Interviewer: The target is phosphoribosylformylglycinamidine synthase subunit PurS from Actinomycetes: MGKIVVEVMVKPEILDPQGKAIKGSLARLGIENFVDVRQGKRFTLDTAGDVTEADLEAARQAAQTLLSNPIIEDVVAVKAVTEDQA

The starting minibinder is: GYSLEQKIDIIQIVVYSSAEALENDDKNLLKKIKKIAKSVKDELLGKILMYFAKNGGQEFIEEIEEESKDDDEEAYELSRKKIKKLLKKLQ

Computed backbone of the complex, before any changes:
């Protein structure tokens, strides 16, 4: 069996509102040394057999259309992984 | 099209980013925000984004911060709620 990881982050050039909210909450807890917090999404896609190139292309298409909002987010990884890397 | 949640996500980012950009006089960030506003394929969404890109989101955010008092998570959720109401009002 195989596994593909897709990682999505808010574009680095724009402000991440939930990251800003988390940073504020951390500061209220007295944790003030982090200058920025950015949130992302990580998806794992399990395959029945070994990961094929067709599986990777399908994952890239899903990443660009379903798993991310390309107006505000970048797909930063689409890769086959072993169980230890997941 | 864009789902309602996608529109809320986009508007929220533009509101917060434009407020930050104007506060810091970050002309490069403002250019990127305007590029985002022009790239959307929804006329109403594009007009809302351009409005914030030109005018900033400071008044919108100040109102939210006053209502949410000392709770950044409440401010985050309240901003989404107000954006949702804005979208419904302007449709």
């Amino acid at each position: 069996m195989g596994k593909i990881v897709v990682e999505v982050m808010v574009k680095p050039e724009i402000l991440d509102p939930q990251g800003k909210a988390i940073k504020g909450s951390l500061a209220r807890l007295g944790i003030e040394n982090f200058v920025d917090v950015r949130q992302g999404k990580r998806f794992t896609l399990d395959t029945a057999g070994d990961v094929t190139e067709a599986d990777l292309e399908a994952a890239r298409q899903a990443a660009q259309t379903l798993l991310s909002n390309p107006i505000i987010e970048d797909v930063v990884a689409v890769k086959a992984v072993t169980e230890d890397q997941a | 099209g864009y789902s309602l949640e996608q529109k809320i996500d986009i508007i929220q980012i533009v509101v917060y980013s434009s407020a930050e950009a104007l506060e810091n006089d970050d002309k490069n960030l403002l250019k990127k925000i305007k590029k985002i506003a022009k790239s959307v394929k929804d006329e109403l969404l594009g007009k809302i984004l351009m409005y914030f890109a030109k005018n900033g989101g400071q008044e919108f955010i100040e109102e939210i911060e006053e209502e949410s008092k000392d709770d950044d998570e409440e401010a985050y959720e309240l901003s989404r709620k107000k954006i949702k109401k804005l979208l419904k009002k302007l449709q």

Nothing here is measured in a lab: the structures are computed, and each effect is judged from the predicted interface.

In the binder, Ile36 in helix 2 rests against target Ile14, and Glu73 in helix 4 grazes target Ser25. What happens to affinity with I36T and E73I?

Designer: Predicted affinity falls. Thr36 leaves Ile14 and only brushes target Ile71, while Ile73 meets target Ala21. Losing the hydrophobic contact with Ile14 may be the cost, but either substitution could be responsible.

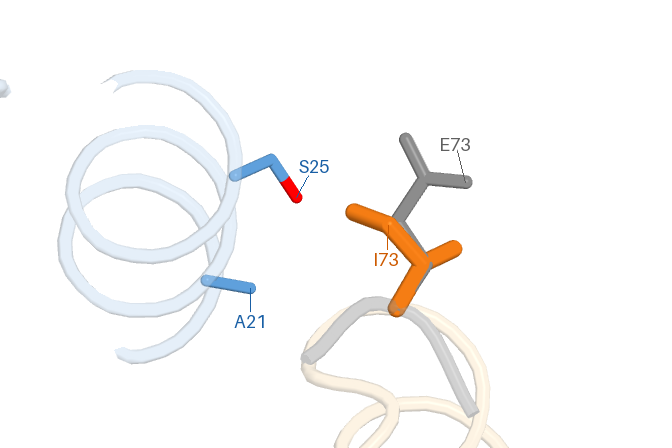
E73I, with the old side chain gray, the new one orange, and target Ala21 and Ser25 blue. The close-ups each come from a single predicted structure, whose polar contacts are dashed; the text counts only contacts that most of the models share.

Interviewer: Binder Asp9, in helix 1, just reaches target Ile72. Is D9N a favourable change?

Designer: No, it is predicted to be unfavourable, and the binder has no reliable placement. Asparagine keeps the size and removes the charge, so the charge may matter, though that faint contact doesn't explain why.

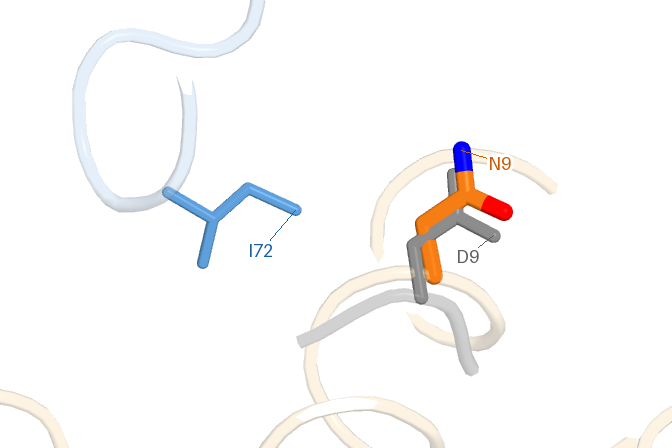
D9N beside target Ile72.

Interviewer: Binder Ile10, in helix 1, nestles against target Asn69, Ile71 and Ile72. Binder Asp72, in helix 4, lies on target Ala21 and Gly24 and forms a salt bridge with Arg28. Do I10L and D72E bring a gain in affinity?

Designer: No, they sharply reduce predicted affinity, leaving the pose uncertain. Both preserve chemical character, but leucine branches differently and glutamate is longer, so shape may matter at one or both sites.

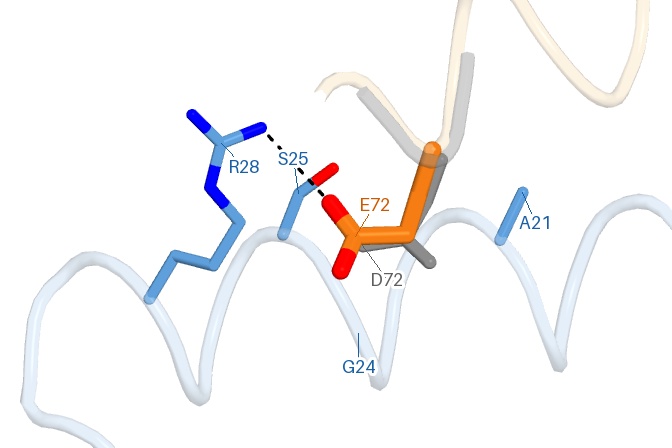
D72E with target Ala21, Gly24, Ser25 and Arg28.

Interviewer: Val40, in a binder loop, leans on target Ile71. Where does V40G land relative to the parent, the best design so far?

Designer: Far below it in the predictions, with no dependable pose. Glycine removes a hydrophobic side chain and frees the backbone, which could both uncover Ile71 and loosen the loop.

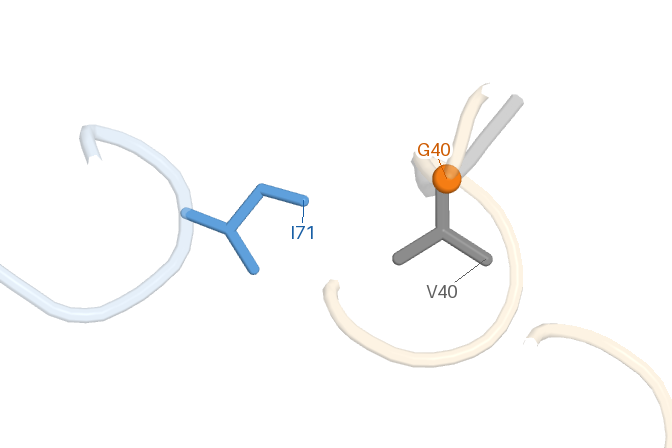
V40G beside target Ile71.

Interviewer: How should I10Y alone rank, given that binder Ile10 sits against target Asn69, Ile71 and Ile72?

Designer: Far below the parent in predicted binding. The complex is too uncertain to show contacts, but a large ring with a polar tip probably fits this mostly hydrophobic loop patch less well than compact isoleucine.

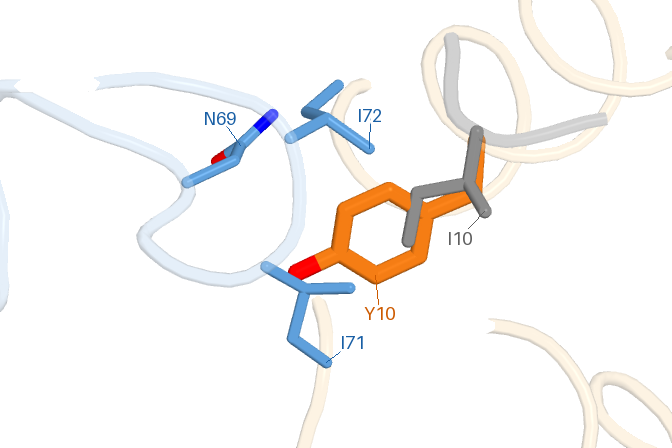
I10Y with target Asn69, Ile71 and Ile72.

Interviewer: I36K replaces the binder isoleucine that covers target Ile14. Is this variant better, worse or the same?

Designer: Much worse, by prediction, and no clear pose emerges. A charged amine is costly to shield from water, so lysine is probably a poor partner for Ile14.

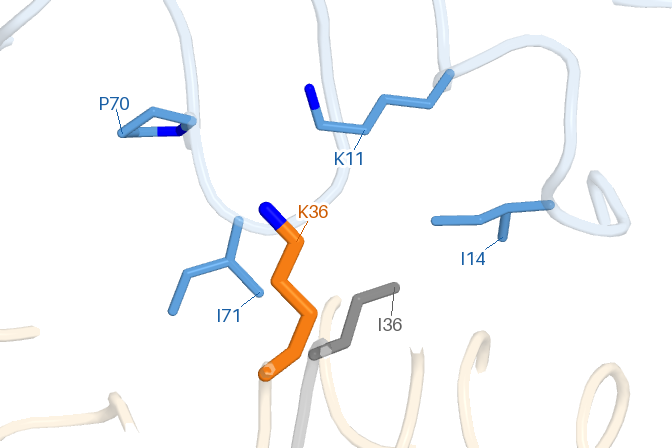
I36K with target Lys11, Ile14, Pro70 and Ile71.

Interviewer: Binder Ser17, in helix 1, hydrogen-bonds to the backbone of target Leu15. What does S17Y do to affinity?

Designer: Computed affinity falls steeply, and the binder cannot be placed with confidence. Tyrosine carries its hydroxyl much farther out than serine does, so it likely misses that bond and crowds the target loop.

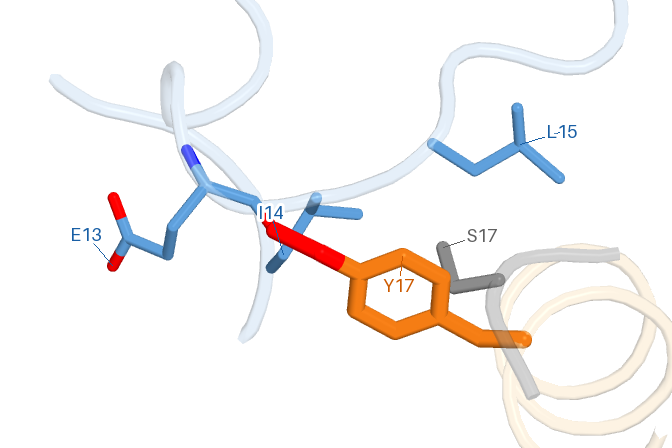
S17Y with target Glu13, Ile14 and Leu15.

Interviewer: Binder Ile10 contacts target Asn69, Ile71 and Ile72, while binder Leu29, in helix 2, contacts target Ile14. Are I10F and L29F favourable together?

Designer: No, they are predicted to be strongly unfavourable, with no trustworthy pose. Both sites stay hydrophobic, which suggests trouble with the bulk or shape of at least one ring.

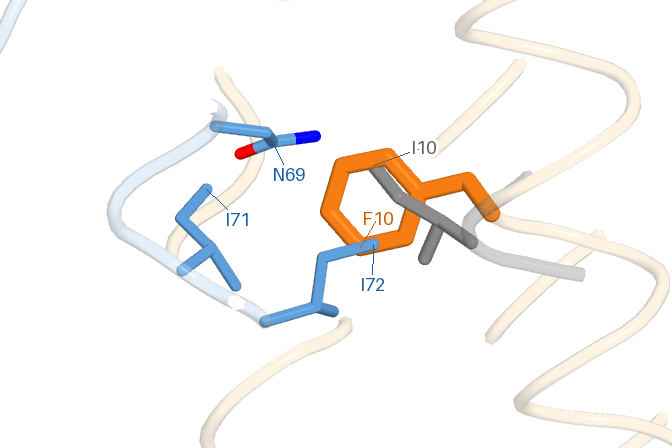
I10F with target Asn69, Ile71 and Ile72.

Interviewer: Binder Asp9 skims target Ile72, and Asp71, in a binder loop, skims target Arg28. Does combining D9P and D71Q improve affinity?

Designer: No, it lowers predicted affinity and leaves the placement unclear. Proline may disturb helix 1, and both substitutions remove a negative charge, but their effects can't be separated.

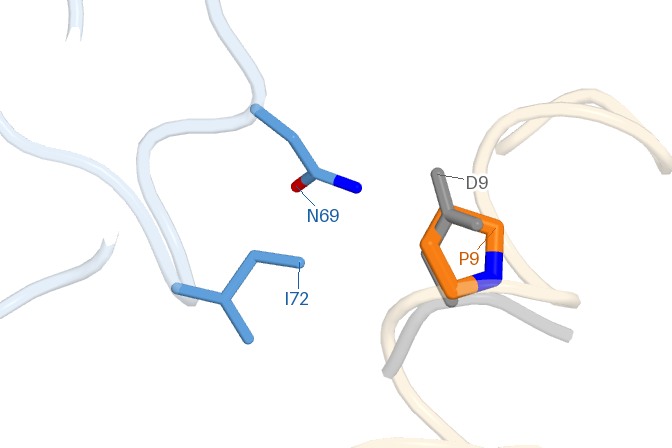
D9P with target Asn69 and Ile72.

Interviewer: Tyr2, in the binder's opening loop, hardly reaches target Ile71. Binder Asp72 sits on target Ala21 and Gly24 and pairs with Arg28. Where does a variant with Y2K and D72T land?

Designer: Above the parent in predicted binding, so both substitutions carry forward. Lys2 lies against Ile71, probably using its hydrocarbon stem. Thr72 keeps the Ala21 and Gly24 contacts and hydrogen-bonds to the Ala21 backbone, while binder Asp71 takes over the Arg28 salt bridge. Binder Ile33 also reaches target Ile14, though binder Tyr76 loses its hydrogen bond to target Gln18. A short hydrogen-bond donor may suit this target helix, but neither substitution can take the credit alone.

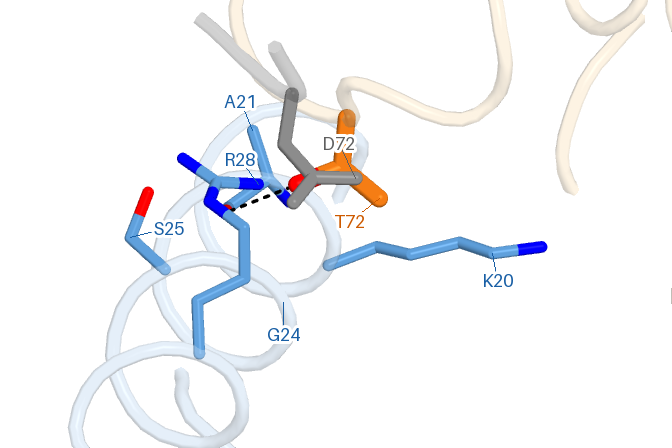
D72T with target Lys20, Ala21, Gly24, Ser25 and Arg28.

Interviewer: Binder Ile33, in helix 2, now touches target Ile14, and binder Tyr76, in helix 4, covers target Pro17, Gln18 and Ala21. How should I33V with Y76R rank?

Designer: Far below the new parent, as modelled, and without a reliable pose. Valine may fall short of Ile14, or flexible, charged arginine may be a poor replacement for a flat ring.

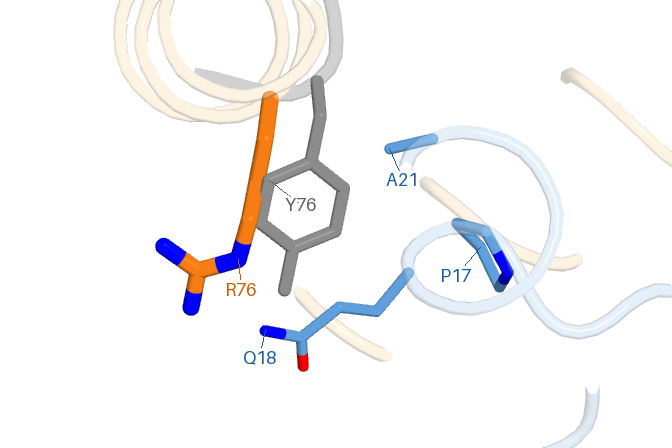
Y76R, with the variant laid onto the earlier design's pose, beside target Pro17, Gln18 and Ala21.

Interviewer: Binder Ile13, in helix 1, sits among target Val10, Ile14, Pro17 and Ile72. Is I13T better, worse or the same?

Designer: Better in the predictions, and it becomes the parent. Thr13 keeps those contacts except Val10. Binder Gln6 gains a backbone hydrogen bond with target Asn69, while binder Asp71 loses its bridge to target Arg28. Threonine branches like isoleucine but is smaller, which might let helix 1 settle more comfortably; the contacts alone don't establish the reason.

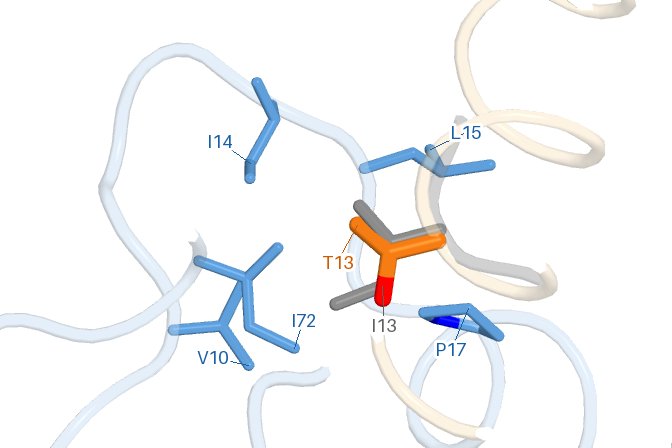
I13T with target Val10, Ile14, Leu15, Pro17 and Ile72.

Interviewer: Binder Ile36 still rests on target Ile14. What happens to affinity when I36K enters this parent?

Designer: Predicted affinity again falls sharply. Lys36 trades Ile14 for target Ile71 and sits near target Lys11, where the like charges probably repel. Some contacts appear elsewhere, but binder Lys2 leaves Ile71, binder Gln6 loses its hydrogen bond, and binder Glu20 loses a salt bridge with target Lys20. The site appears to prefer a hydrophobic side chain.

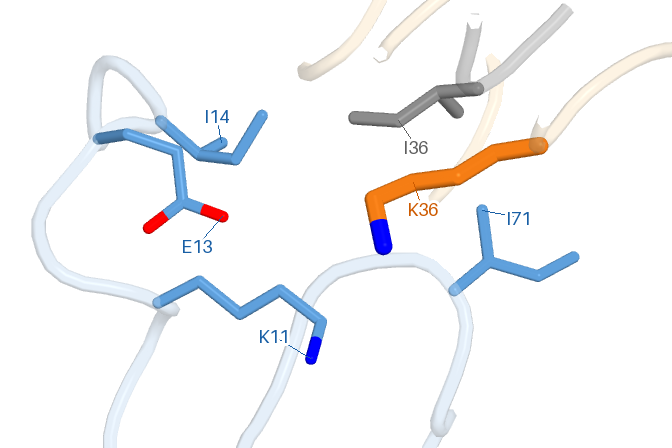
I36K with target Lys11, Glu13, Ile14 and Ile71.

Interviewer: Binder Glu65, in helix 3, makes glancing contact with target Lys20. Is E65Q favourable?

Designer: It is predicted to be about neutral, so the parent stays. Gln65 has no lasting contact with the target, and binder Asp71 regains its bridge to target Arg28. Position 65 seems too peripheral for its charge to matter much.

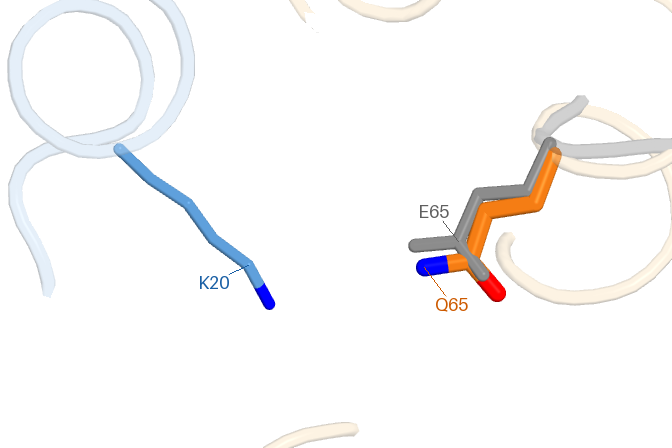
E65Q beside target Lys20.

Interviewer: Binder Ile10 meets target Asn69, Ile71 and Ile72. Farther along helix 1, Glu20 lies against target Leu15 and pairs with Lys20. Do I10Q and E20W raise affinity?

Designer: No, expected affinity drops greatly, and the pose is unresolved. Glutamine brings a polar group to a hydrophobic patch, while tryptophan adds bulk and cannot form the salt bridge. Either could account for the loss.

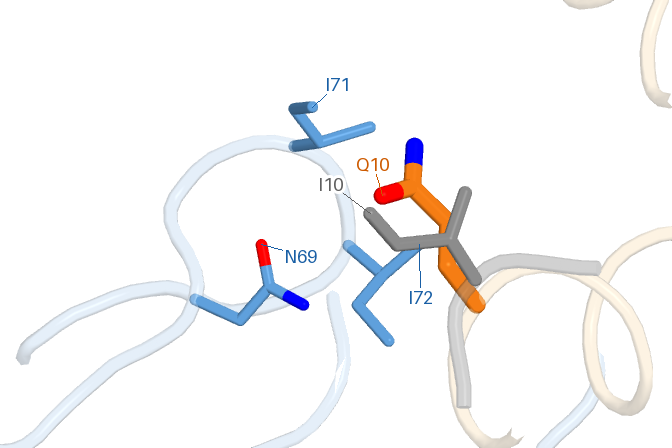
I10Q, with the variant laid onto the earlier design's pose, beside target Asn69, Ile71 and Ile72.

Interviewer: Binder Gln12, in helix 1, touches target Pro17, and binder Leu29 touches target Ile14. Where does Q12Y with L29K land?

Designer: Far below the parent in computed binding, with no convincing placement. Lysine near Ile14 may be costly, as it seems to be at binder position 36, but the added ring could also interfere.

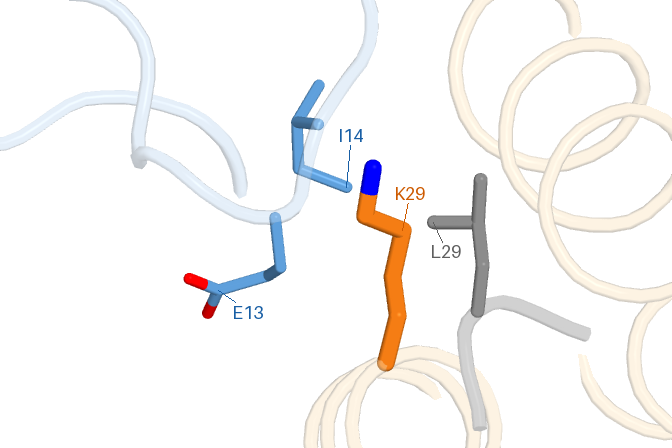
L29K with target Glu13 and Ile14.

Interviewer: Binder Tyr76 spans target Pro17, Gln18 and Ala21. How should Y76Q rank against the parent?

Designer: Far below it, according to the prediction. Gln76 still reaches Pro17 and Ala21 but loses Gln18, and binder Glu73 no longer rests on target Ala21 and Ser25. The broad, rigid ring probably helps seat helix 4 against the target helix.

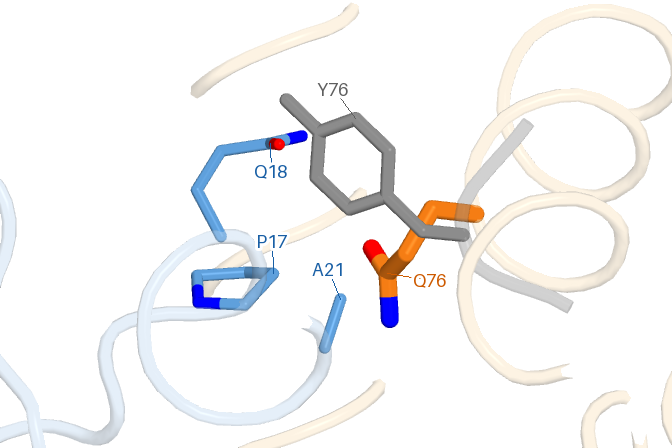
Y76Q with target Pro17, Gln18 and Ala21.

Interviewer: Binder Lys2 lies along target Ile71, and binder Glu20 contacts target Leu15 and bridges to Lys20. Is K2T with E20I better, worse or the same?

Designer: Much worse in predicted binding. Thr2 makes no stable contact, and Ile20 keeps Leu15 without the salt bridge. Binder Tyr16, Ile36 and Glu73 also lose their respective contacts with target Pro17, Ile14 and Ala21. Lost reach, lost charge pairing or both may shift the wider interface.

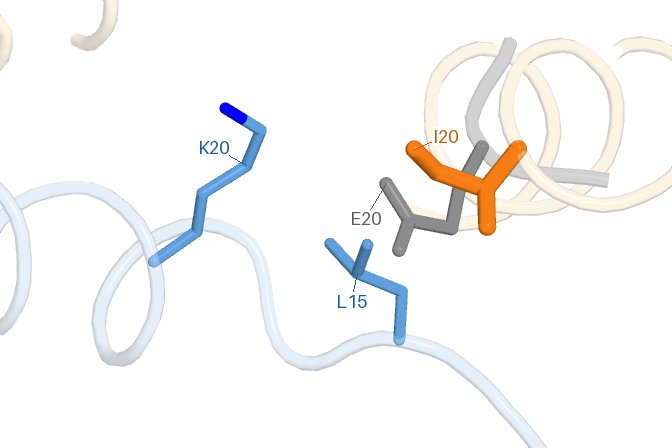
E20I with target Leu15 and Lys20.

Interviewer: Binder Ser17 hydrogen-bonds to the backbone of target Leu15. What happens to affinity with S17N?

Designer: Predicted affinity rises, and the substitution is kept. Asn17 preserves that bond and also fits against target Ile14 and Leu15. Binder Asp71 bridges to target Arg28 again, and binder Tyr76 recovers its hydrogen bond to target Gln18. In exchange, binder Ile10 leaves target Ile72, and binder Thr13 leaves target Ile14 and Pro17. Asparagine plausibly fills more space than serine while still bonding at short range, which tyrosine would struggle to do.

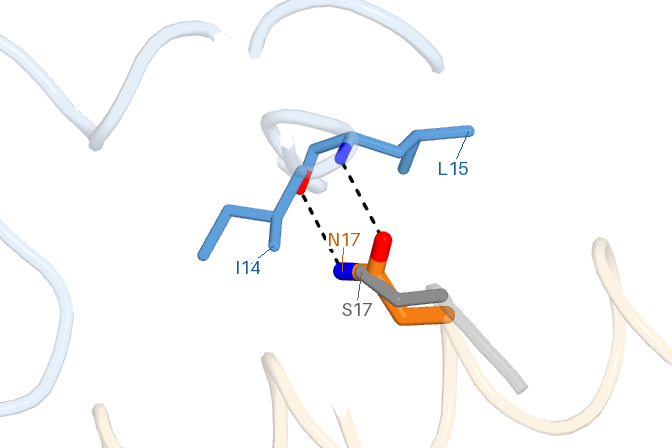
S17N with target Ile14 and Leu15.

Interviewer: Which design comes out best overall?

Designer: The one carrying Y2K, I13T, S17N and D72T. It has a confidently modelled interface and is predicted to bind far better than the start: GKSLEQKIDIIQTVVYNSAEALENDDKNLLKKIKKIAKSVKDELLGKILMYFAKNGGQEFIEEIEEESKDDTEEAYELSRKKIKKLLKKLQ

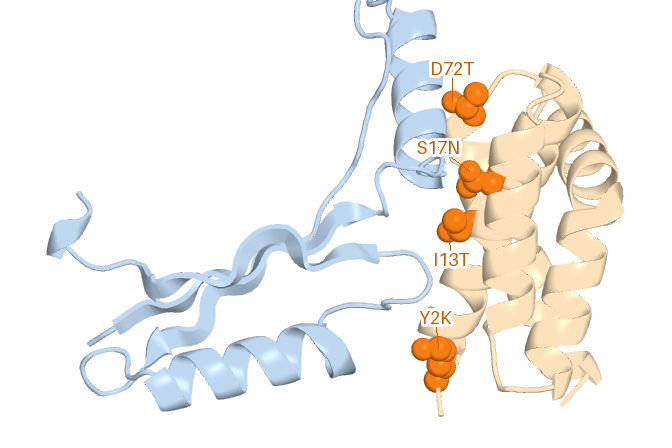
The whole final complex, with the target pale blue, the binder pale orange, and side chains that differ from the start as orange spheres.

Interviewer: What does this target want from a binder?

Designer: The predictions favour aliphatic side chains against its hydrophobic loop residues: binder Leu29 and Ile36 on target Ile14, and binder Ile10 on target Ile71. They also favour valine over glycine at binder position 40, which meets Ile71 in the starting design.

Where the target's backbone is within reach, they favour small polar side chains: binder Asn17 bonds to target Leu15, and binder Thr72 to target Ala21 and Ser25, although Thr72's benefit is seen only alongside Lys2. At binder position 13, threonine is preferred to isoleucine despite the hydrophobic surroundings.

Along the target helix, they favour binder Tyr76's ring across target Pro17, Gln18 and Ala21. The best design also pairs binder Glu20 and Asp71 with target Lys20 and Arg28, though the Arg28 bridge comes and goes without tracking the outcome.

The clearest things to avoid in the binder, judging by single substitutions, are tyrosine at 10 or 17, lysine at 36, glycine at 40, glutamine at 76 and, less severely, asparagine at 9. Every variant that replaces Ile10 is predicted to bind far worse, so keeping it is the safest choice.